Designing a minibinder against a Pantoea MarR family regulator

This site on a MarR family transcriptional regulator from Pantoea poses a problem of mixed chemistry. A tryptophan, aliphatic side chains and a proline-containing loop lie among arginines and acidic residues, so a binder must cover nonpolar surface while accommodating both kinds of charge.

Target sequence: MCDLSEPAATLRMLVGKLGRRLRESAPPDDLSWSQVAVLGYLVRDGAMTVTELAAAESVRSQSMGATVATLLDAGMVTGEPDPHDGRKTRYRPTEACLAVIASSRARRDDWLIGAFETQLNAVERQQLIDAIPLLQRLTEHKS

Starting binder, 77 residues: GDDEELERLIKELKKLIPLIRAAIDNGDDDLFLELFRQFRVAYRKFKKLNKGKYPELAKMFKEAGNEFKDYAYDIIS

Folding the sequences together gives this model.
């Protein structure tokens, strides 16, 4: 077995760098951690009030109200009267928000396709394509 | 004191990072979401107390949090 130390260290570094570049290519960088958390609650758990969101996030209602307001202003959420207490507003993602979420994966793939086309020639692209199953096998390694 | 609490938060954040990554690797999205919530709670307290004392730790935690934010976004897409 040849010495694998340098290739292994290089691969670890490059996997990290490539992951970072992929994430940078998708515009969820405009969303804060709190905004993504709110969208996550609403998509997975259904429509929620500011009070429910604040409890879920362990923040004060005033802080969560500000986060929801930025999402409202950005067109990412919409509010309806709560059927059990019409004085409260239940928020849900807009259709535009759901469309942006659905397209995010496609944008990251588009970046990578562009990198293949601009950085590699046809032989190099095929070499990398052939390596994909090998990388998959590495991820199946048990500790 | 504030220094002891800051040290506790640093230890907590450092402990959470590998646990969150393990949850990602295992596809345990419920565990991921709960641990990332704990990370955000601890990180907010850390920022309040750190006030520039440990800039490399702040960078490390912010970078980890951004990684977790991106995974959280992928879960809902």
């Amino acid at each position: 077995m040849c010495d694998l130390s340098e290739p292994a260290a290089t691969l670890r570094m490059l996997v990290g760098k490539l992951g970072r570049r992929l994430r940078e290519s998708a515009p969820p960088d405009d969303l804060s951690w709190s905004q993504v958390a709110v969208l996550g609650y609403l998509v997975r758990d259904g429509a929620m009030t500011v009070t429910e969101l604040a409890a879920a996030e362990s923040v004060r209602s005033q802080s969560m109200g500000a986060t929801v307001a930025t999402l409202l202003d950005a067109g990412m959420v919409t509010g309806e009267p709560d059927p059990h207490d019409g004085r409260k507003t239940r928020y849900r993602p807009t259709e535009a928000c759901l469309a942006v979420i659905a397209s995010s994966r496609a944008r990251r793939d588009d970046w990578l396709i562009g990198a293949f086309e601009t950085q590699l020639n046809a032989v190099e692209r095929q070499q990398l394509i052939d390596a994909i199953p090998l990388l998959q096998r590495l991820t199946e390694h048990k500790s | 004191g504030d220094d002891e609490e800051l040290e506790r938060l640093i230890k907590e954040l450092k402990k959470l990072i590998p646990l969150i990554r393990a949850a990602i690797d295992n596809g345990d999205d419920d565990l991921f979401l709960e641990l990332f919530r704990q990370f955000r709670v601890a990180y907010r307290k850390f920022k309040k107390l750190n006030k520039g004392k440990y800039p490399e730790l702040a960078k490390m935690f912010k970078e980890a949090g951004n990684e977790f934010k991106d995974y959280a976004y992928d879960i809902i897409s």

The binder meets the site with its second and third helices and is the first baseline. Each step mutates the baseline, the best design so far, and is compared with it. All structures and binding outcomes here are computed, and none has been tested by experiment.

1. Q: What is the predicted binding outcome of D30S with I76R? A: A large reduction, so the baseline stays. In helix 2, Ser30 gives up Asp30's salt bridge to target Arg44. In helix 3, Ile76 rests on target Leu39, Gly40, Val43 and Ile101, whereas Arg76 leaves that nonpolar patch and sits near the like charge of target Arg105. Either change could be costly.

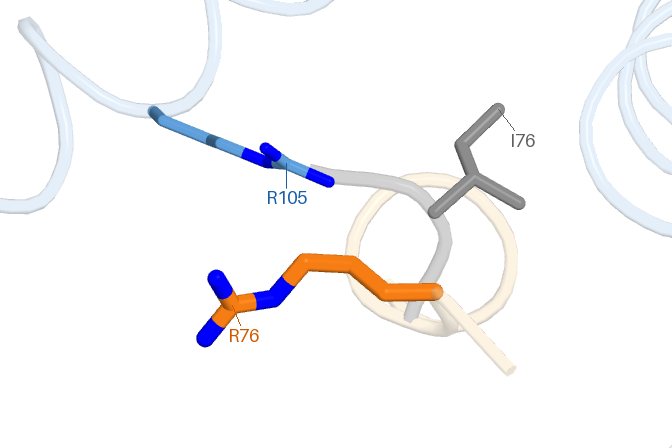
I76R near target Arg105, with the old binder laid onto the new pose; in close-ups the old side chain is gray, the new one orange and the target's residues blue. Each close-up shows one of several predicted models, with close polar atoms joined by dashes; the text counts only contacts that most of the models share.

2. Q: Is predicted binding enhanced by R37K with A72E? A: Yes, enhanced, and both enter the baseline. Lys37 keeps arginine's hydrogen bond to target Ser58, adds one to the backbone of Ala56 and lies against Glu57. In helix 3, Glu72 reaches target Val36, which alanine only grazes. Both fit more closely, so the credit cannot be assigned.

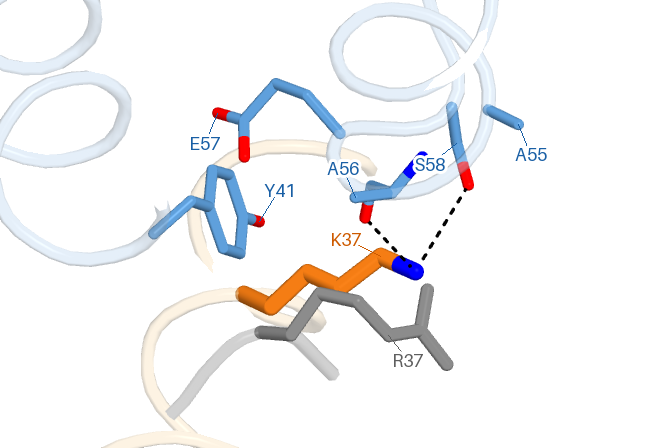
R37K beside target Ala56, Glu57 and Ser58.

3. Q: Is the V41K, D74Y variant predicted to be the better binder? A: Yes, predicted better, and it becomes the baseline. Tyr74 trades aspartate's salt bridge with target Arg108 for packing against it, and still touches Arg23. Aromatic rings can lie well along arginines, which may explain the gain. Binder Tyr73 and Ser77 also gain hydrogen bonds, to target Ser104 and Arg108. Lys41 finds no lasting contact where valine brushes target Glu57 and Ser58.

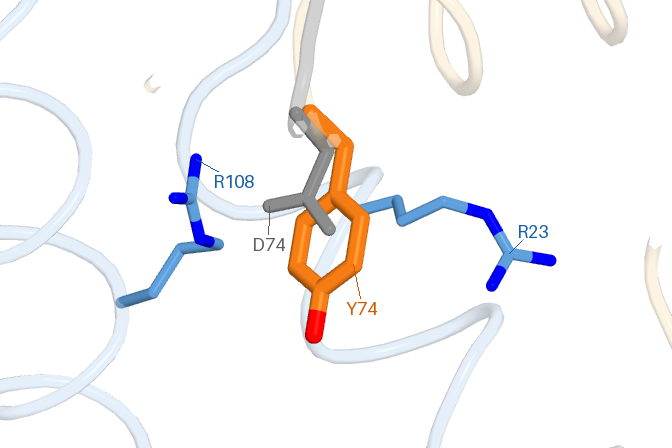
D74Y with target Arg23 and Arg108.

4. Q: What is the computed outcome of I76S with S77D? A: A large reduction in binding, and neither is kept. Small, polar Ser76 cannot replace isoleucine's packing on target Leu39 and Gly40. At the chain's end, Asp77 forms a salt bridge with target Arg105 but loses serine's contacts with Ile101 and Arg108. The new charge pair apparently cannot repay these losses.

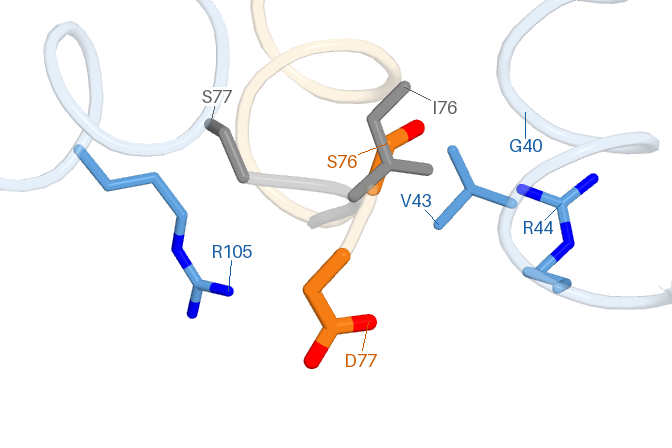
S77D and I76S near target Gly40, Val43, Arg44 and Arg105, with the old binder laid onto the new pose.

5. Q: Is modelled binding enhanced by G65M with Y71W, both in helix 3? A: No, greatly diminished, so the baseline stands. Met65 presses on target Trp33, which glycine hardly meets, but binder Phe39 and Asn66 lose their hold on that ring, suggesting crowding. Trp71 touches target Arg23 as tyrosine does, and may also share the blame.

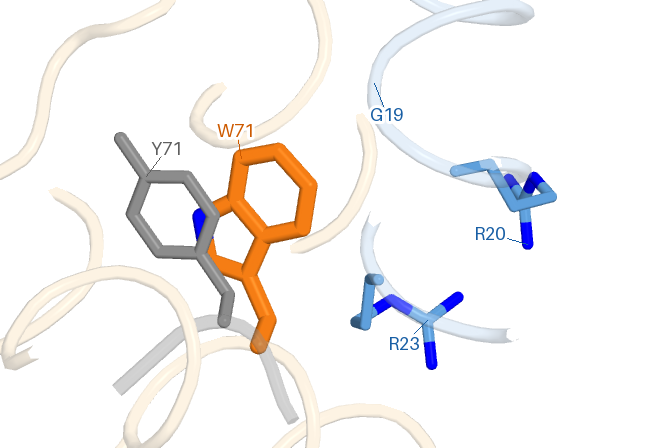
Y71W near target Gly19, Arg20 and Arg23.

6. Q: Is the K37R, Y74F variant predicted to be the better binder? A: No, predicted comparable, and it is set aside. Arg37 retains only the hydrogen bond to target Ser58, while Phe74 lies on target Arg23 and Arg108 just as tyrosine does. Lysine's extra contacts and tyrosine's hydroxyl both seem dispensable.

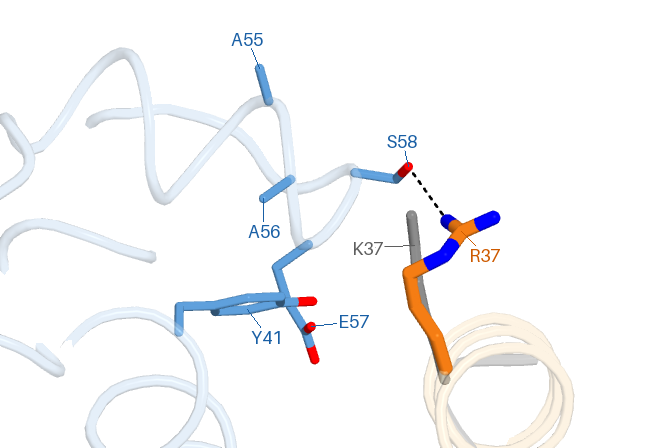
K37R beside target Ala56, Glu57 and Ser58.

7. Q: What is the predicted binding outcome of D70T? A: An improvement, which joins the baseline. In helix 3, Asp70 by now only skims target Arg23, Pro27 and Pro28, while Thr70 sits against all three. An uncharged side chain with a methyl group probably suits the proline rings better than a carboxylate, especially with target Asp29 nearby.

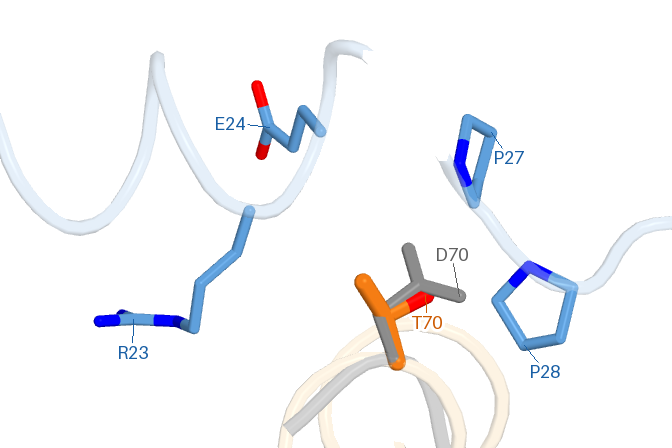
D70T with target Arg23, Glu24, Pro27 and Pro28.

8. Q: Is computed binding enhanced by F61M with Y73R? A: No, greatly diminished, and both are dropped. Binder position 61 hardly touches target Trp33 either way. Tyr73 nestles among target Pro28, Leu31, Ile101 and Ser104. Arg73 gives these up for Val36, the Pro27 backbone and a salt bridge with Asp29, and binder Lys69 and Thr70 lose Pro28. Vacating this largely nonpolar pocket is the likelier cause.

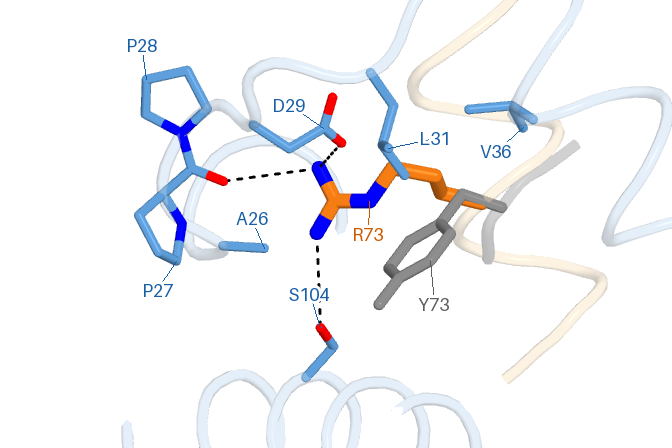
Y73R among target Pro27, Pro28, Asp29, Leu31 and Val36.

9. Q: Is the K37Y, G65Y variant predicted to be the better binder? A: No, predicted far worse, so the baseline holds. The complex cannot be modelled reliably, leaving no new contacts to read. A ring may fit poorly where Lys37 meets target Ala56 and Glu57, or where Gly65 leaves room beside target Trp33.

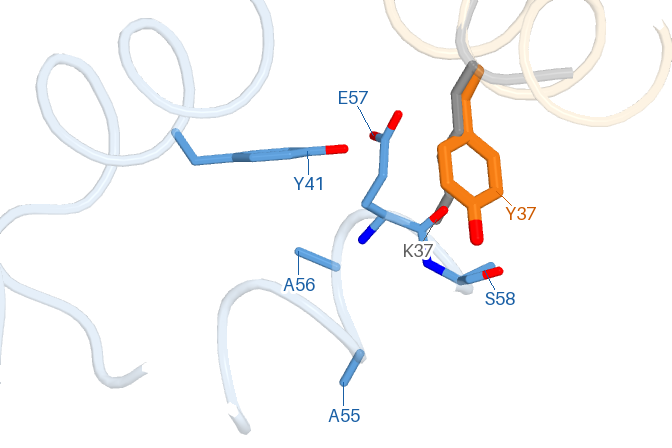
K37Y near target Ala56, Glu57 and Ser58, with the variant laid onto the earlier design's pose.

10. Q: What is the modelled outcome of K37Y with Y73N? A: A large reduction in binding, and the pair is discarded. Again the binder's placement is uncertain. Short, polar asparagine would probably underfill Tyr73's pocket between target Leu31 and Ile101, but K37Y is shared with step 9 and could be responsible too.

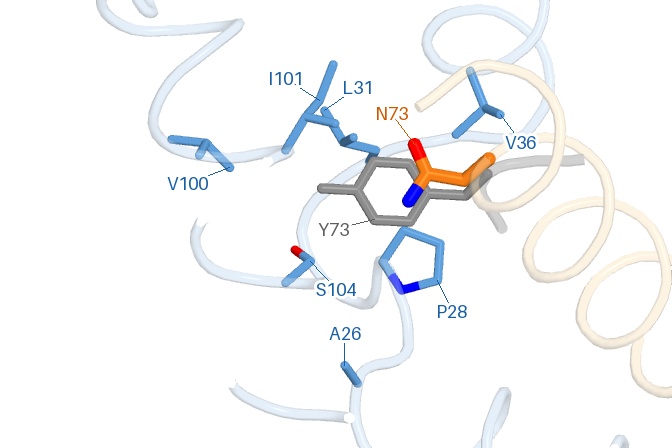
Y73N among target Pro28, Leu31, Ile101 and Ser104, with the variant laid onto the earlier design's pose.

11. Q: Is predicted binding enhanced by L33Q? A: No, essentially unaltered, so leucine stays. Binder Leu33, in helix 2, leans on target Arg44, and glutamine only brushes it. That contact seems to contribute little.

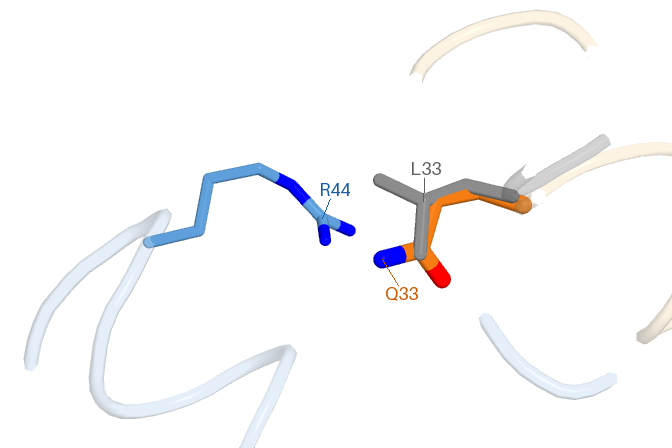
L33Q beside target Arg44.

12. Q: Is the K37M, F61Y variant predicted to be the better binder? A: No, predicted comparable, and the baseline is unchanged. Met37 loses lysine's hydrogen bond to target Ala56 and its packing on Glu57, while Tyr61, like phenylalanine, hardly reaches target Trp33. Binder position 37 apparently needs no positive charge.

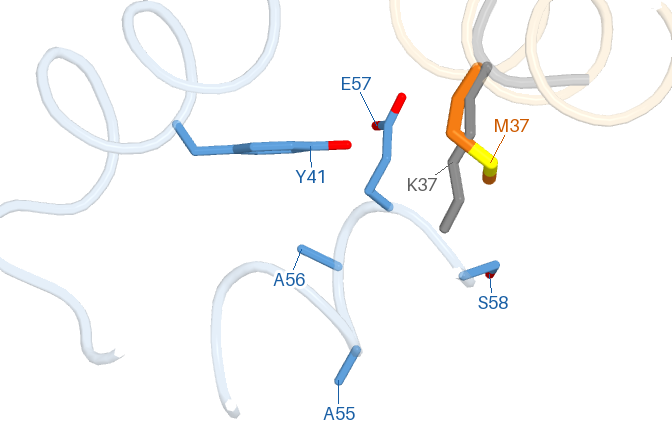
K37M near target Tyr41, Ala56, Glu57 and Ser58.

13. Q: What is the predicted binding outcome of K37L with K69D? A: A large reduction, with no dependable model of the complex, and neither is kept. In helix 3, Lys69 hydrogen bonds to the backbone of target Pro28 and Leu31 and lies along Trp33 and Val36. Aspartate lacks that reach, cannot donate those bonds and would bring negative charge toward target Asp29. Since binder position 37 tolerates methionine, K69D is the stronger suspect, though branched Leu37 is not cleared.

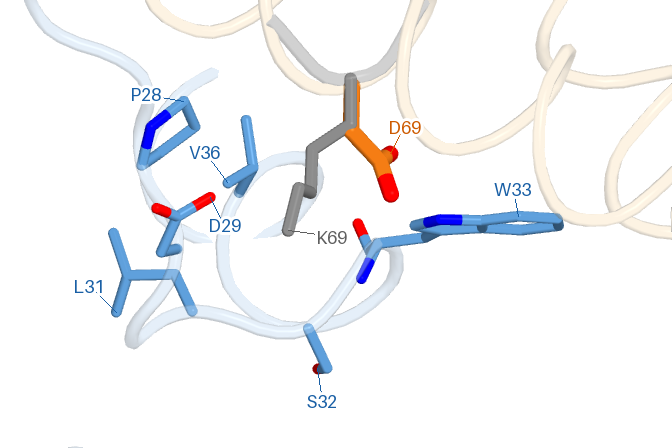
K69D among target Pro28, Asp29, Leu31, Trp33 and Val36, with the variant laid onto the earlier design's pose.

14. Q: Is modelled binding enhanced by Y73M? A: No, diminished, so tyrosine remains. Met73 settles on target Val36, giving up the ring's packing on Pro28, Leu31 and Ile101 and its hydrogen bond to Ser104. Binder Lys69 also loses Pro28. This single mutation suggests that the pocket wants a broad ring as well as nonpolar character.

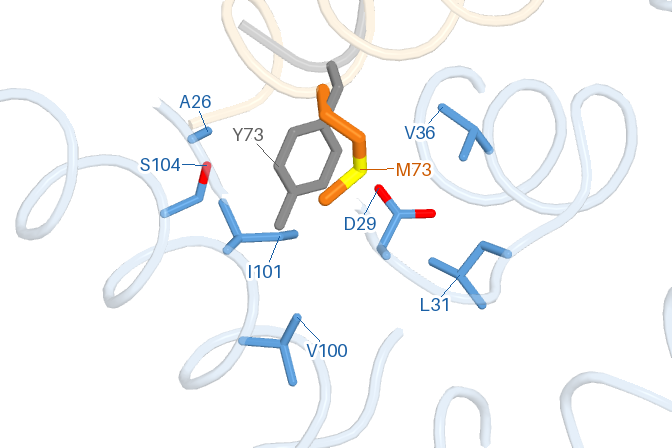
Y73M among target Leu31, Val36, Ile101 and Ser104.

15. Q: Is the K62E, Y74F variant predicted to be the better binder? A: No, predicted comparable, and it is not adopted. In helix 3, Glu62 loosens lysine's contact with target Trp33, at no evident cost. Phe74 again keeps target Arg23 and Arg108, supporting the idea that the ring makes this contact.

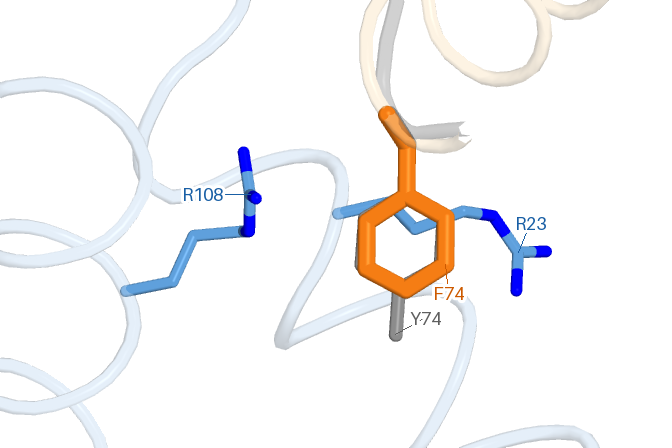
Y74F with target Arg23 and Arg108.

16. Q: What is the computed outcome of Y43F with Y71W? A: A large reduction in binding, so the baseline stays. Binder Phe43, in helix 2, still rests on target Trp33, but Trp71 loses tyrosine's contact with target Arg23, and binder Lys69 slips off target Pro28. Y71W also appears in step 5, which casts suspicion on it, though the contacts do not fully explain so large a drop.

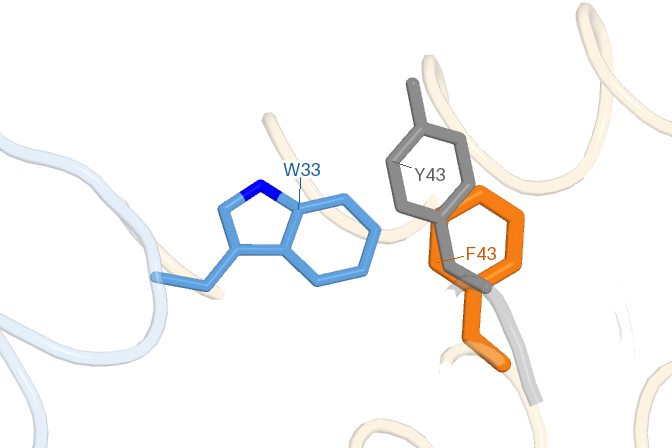
Y43F beside target Trp33.

17. Q: Is predicted binding enhanced by K41Q with Y73W? A: No, essentially unaltered, and neither is carried forward. Trp73 preserves tyrosine's pocket contacts, including the hydrogen bond to target Ser104, and adds Val36 and Val100. Gln41 hydrogen bonds to target Ser58, where lysine has no stable partner. The pocket seems to accept a larger ring, but the added contacts bring no net gain.

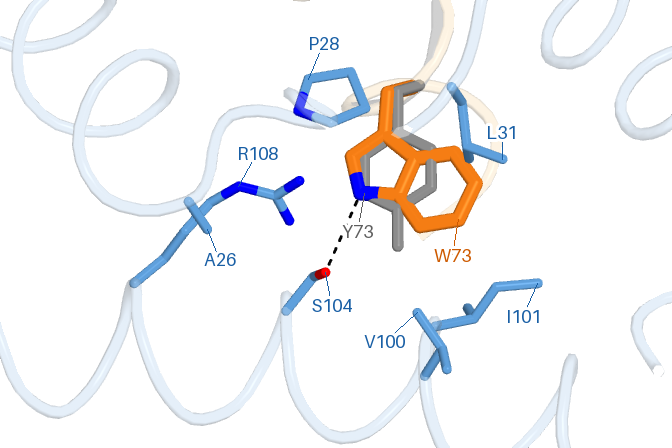
Y73W among target Pro28, Leu31, Val100, Ile101 and Ser104.

The best design is the baseline from step 7, carrying R37K, V41K, D70T, A72E and D74Y. It is predicted to bind far better than the start, with a confidently modelled interface.

Final sequence: GDDEELERLIKELKKLIPLIRAAIDNGDDDLFLELFKQFRKAYRKFKKLNKGKYPELAKMFKEAGNEFKTYEYYIIS

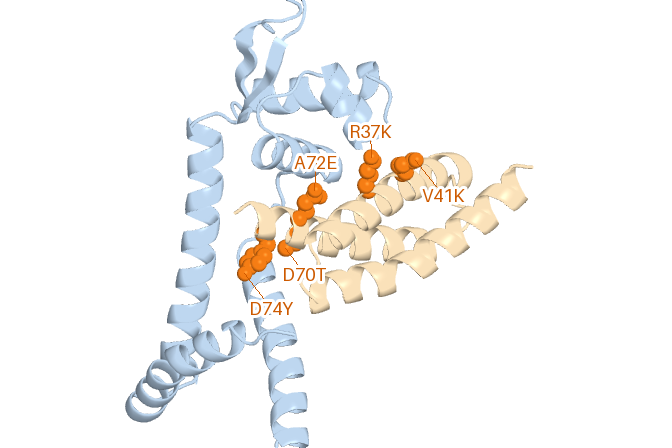
The whole final complex, with the target pale blue, the binder pale orange and the side chains that differ from the start as orange spheres.

What does this target want? The predictions favor an interface carried largely by the binder's third helix. Position 73 suits tyrosine or tryptophan, filling the target's Pro28, Leu31 and Ile101 pocket and hydrogen bonding to Ser104. Position 70 prefers threonine to aspartate against the target's prolines. With less certainty, because the mutations come in pairs, the predictions favor a long hydrogen bond donor such as lysine at 69, tyrosine or phenylalanine at 74 against the target's arginines, and nonpolar isoleucine at 76.

From helix 2, binder Phe39, Arg40 and Tyr43 cover target Trp33, and binder Arg40 and Arg44 pair with target Glu57, though their individual worth is untested. Binder positions 33, 61 and 62 appear more forgiving, and 37 accepts lysine, arginine or methionine.

The predictions argue against nonaromatic residues at 73 and, as parts of unfavorable pairs, bulk at 65, tryptophan at 71, tyrosine at 37, aspartate at 69 and polar or charged residues at 76. Despite the site's many charges, they favor keeping close packing over trading it for a salt bridge.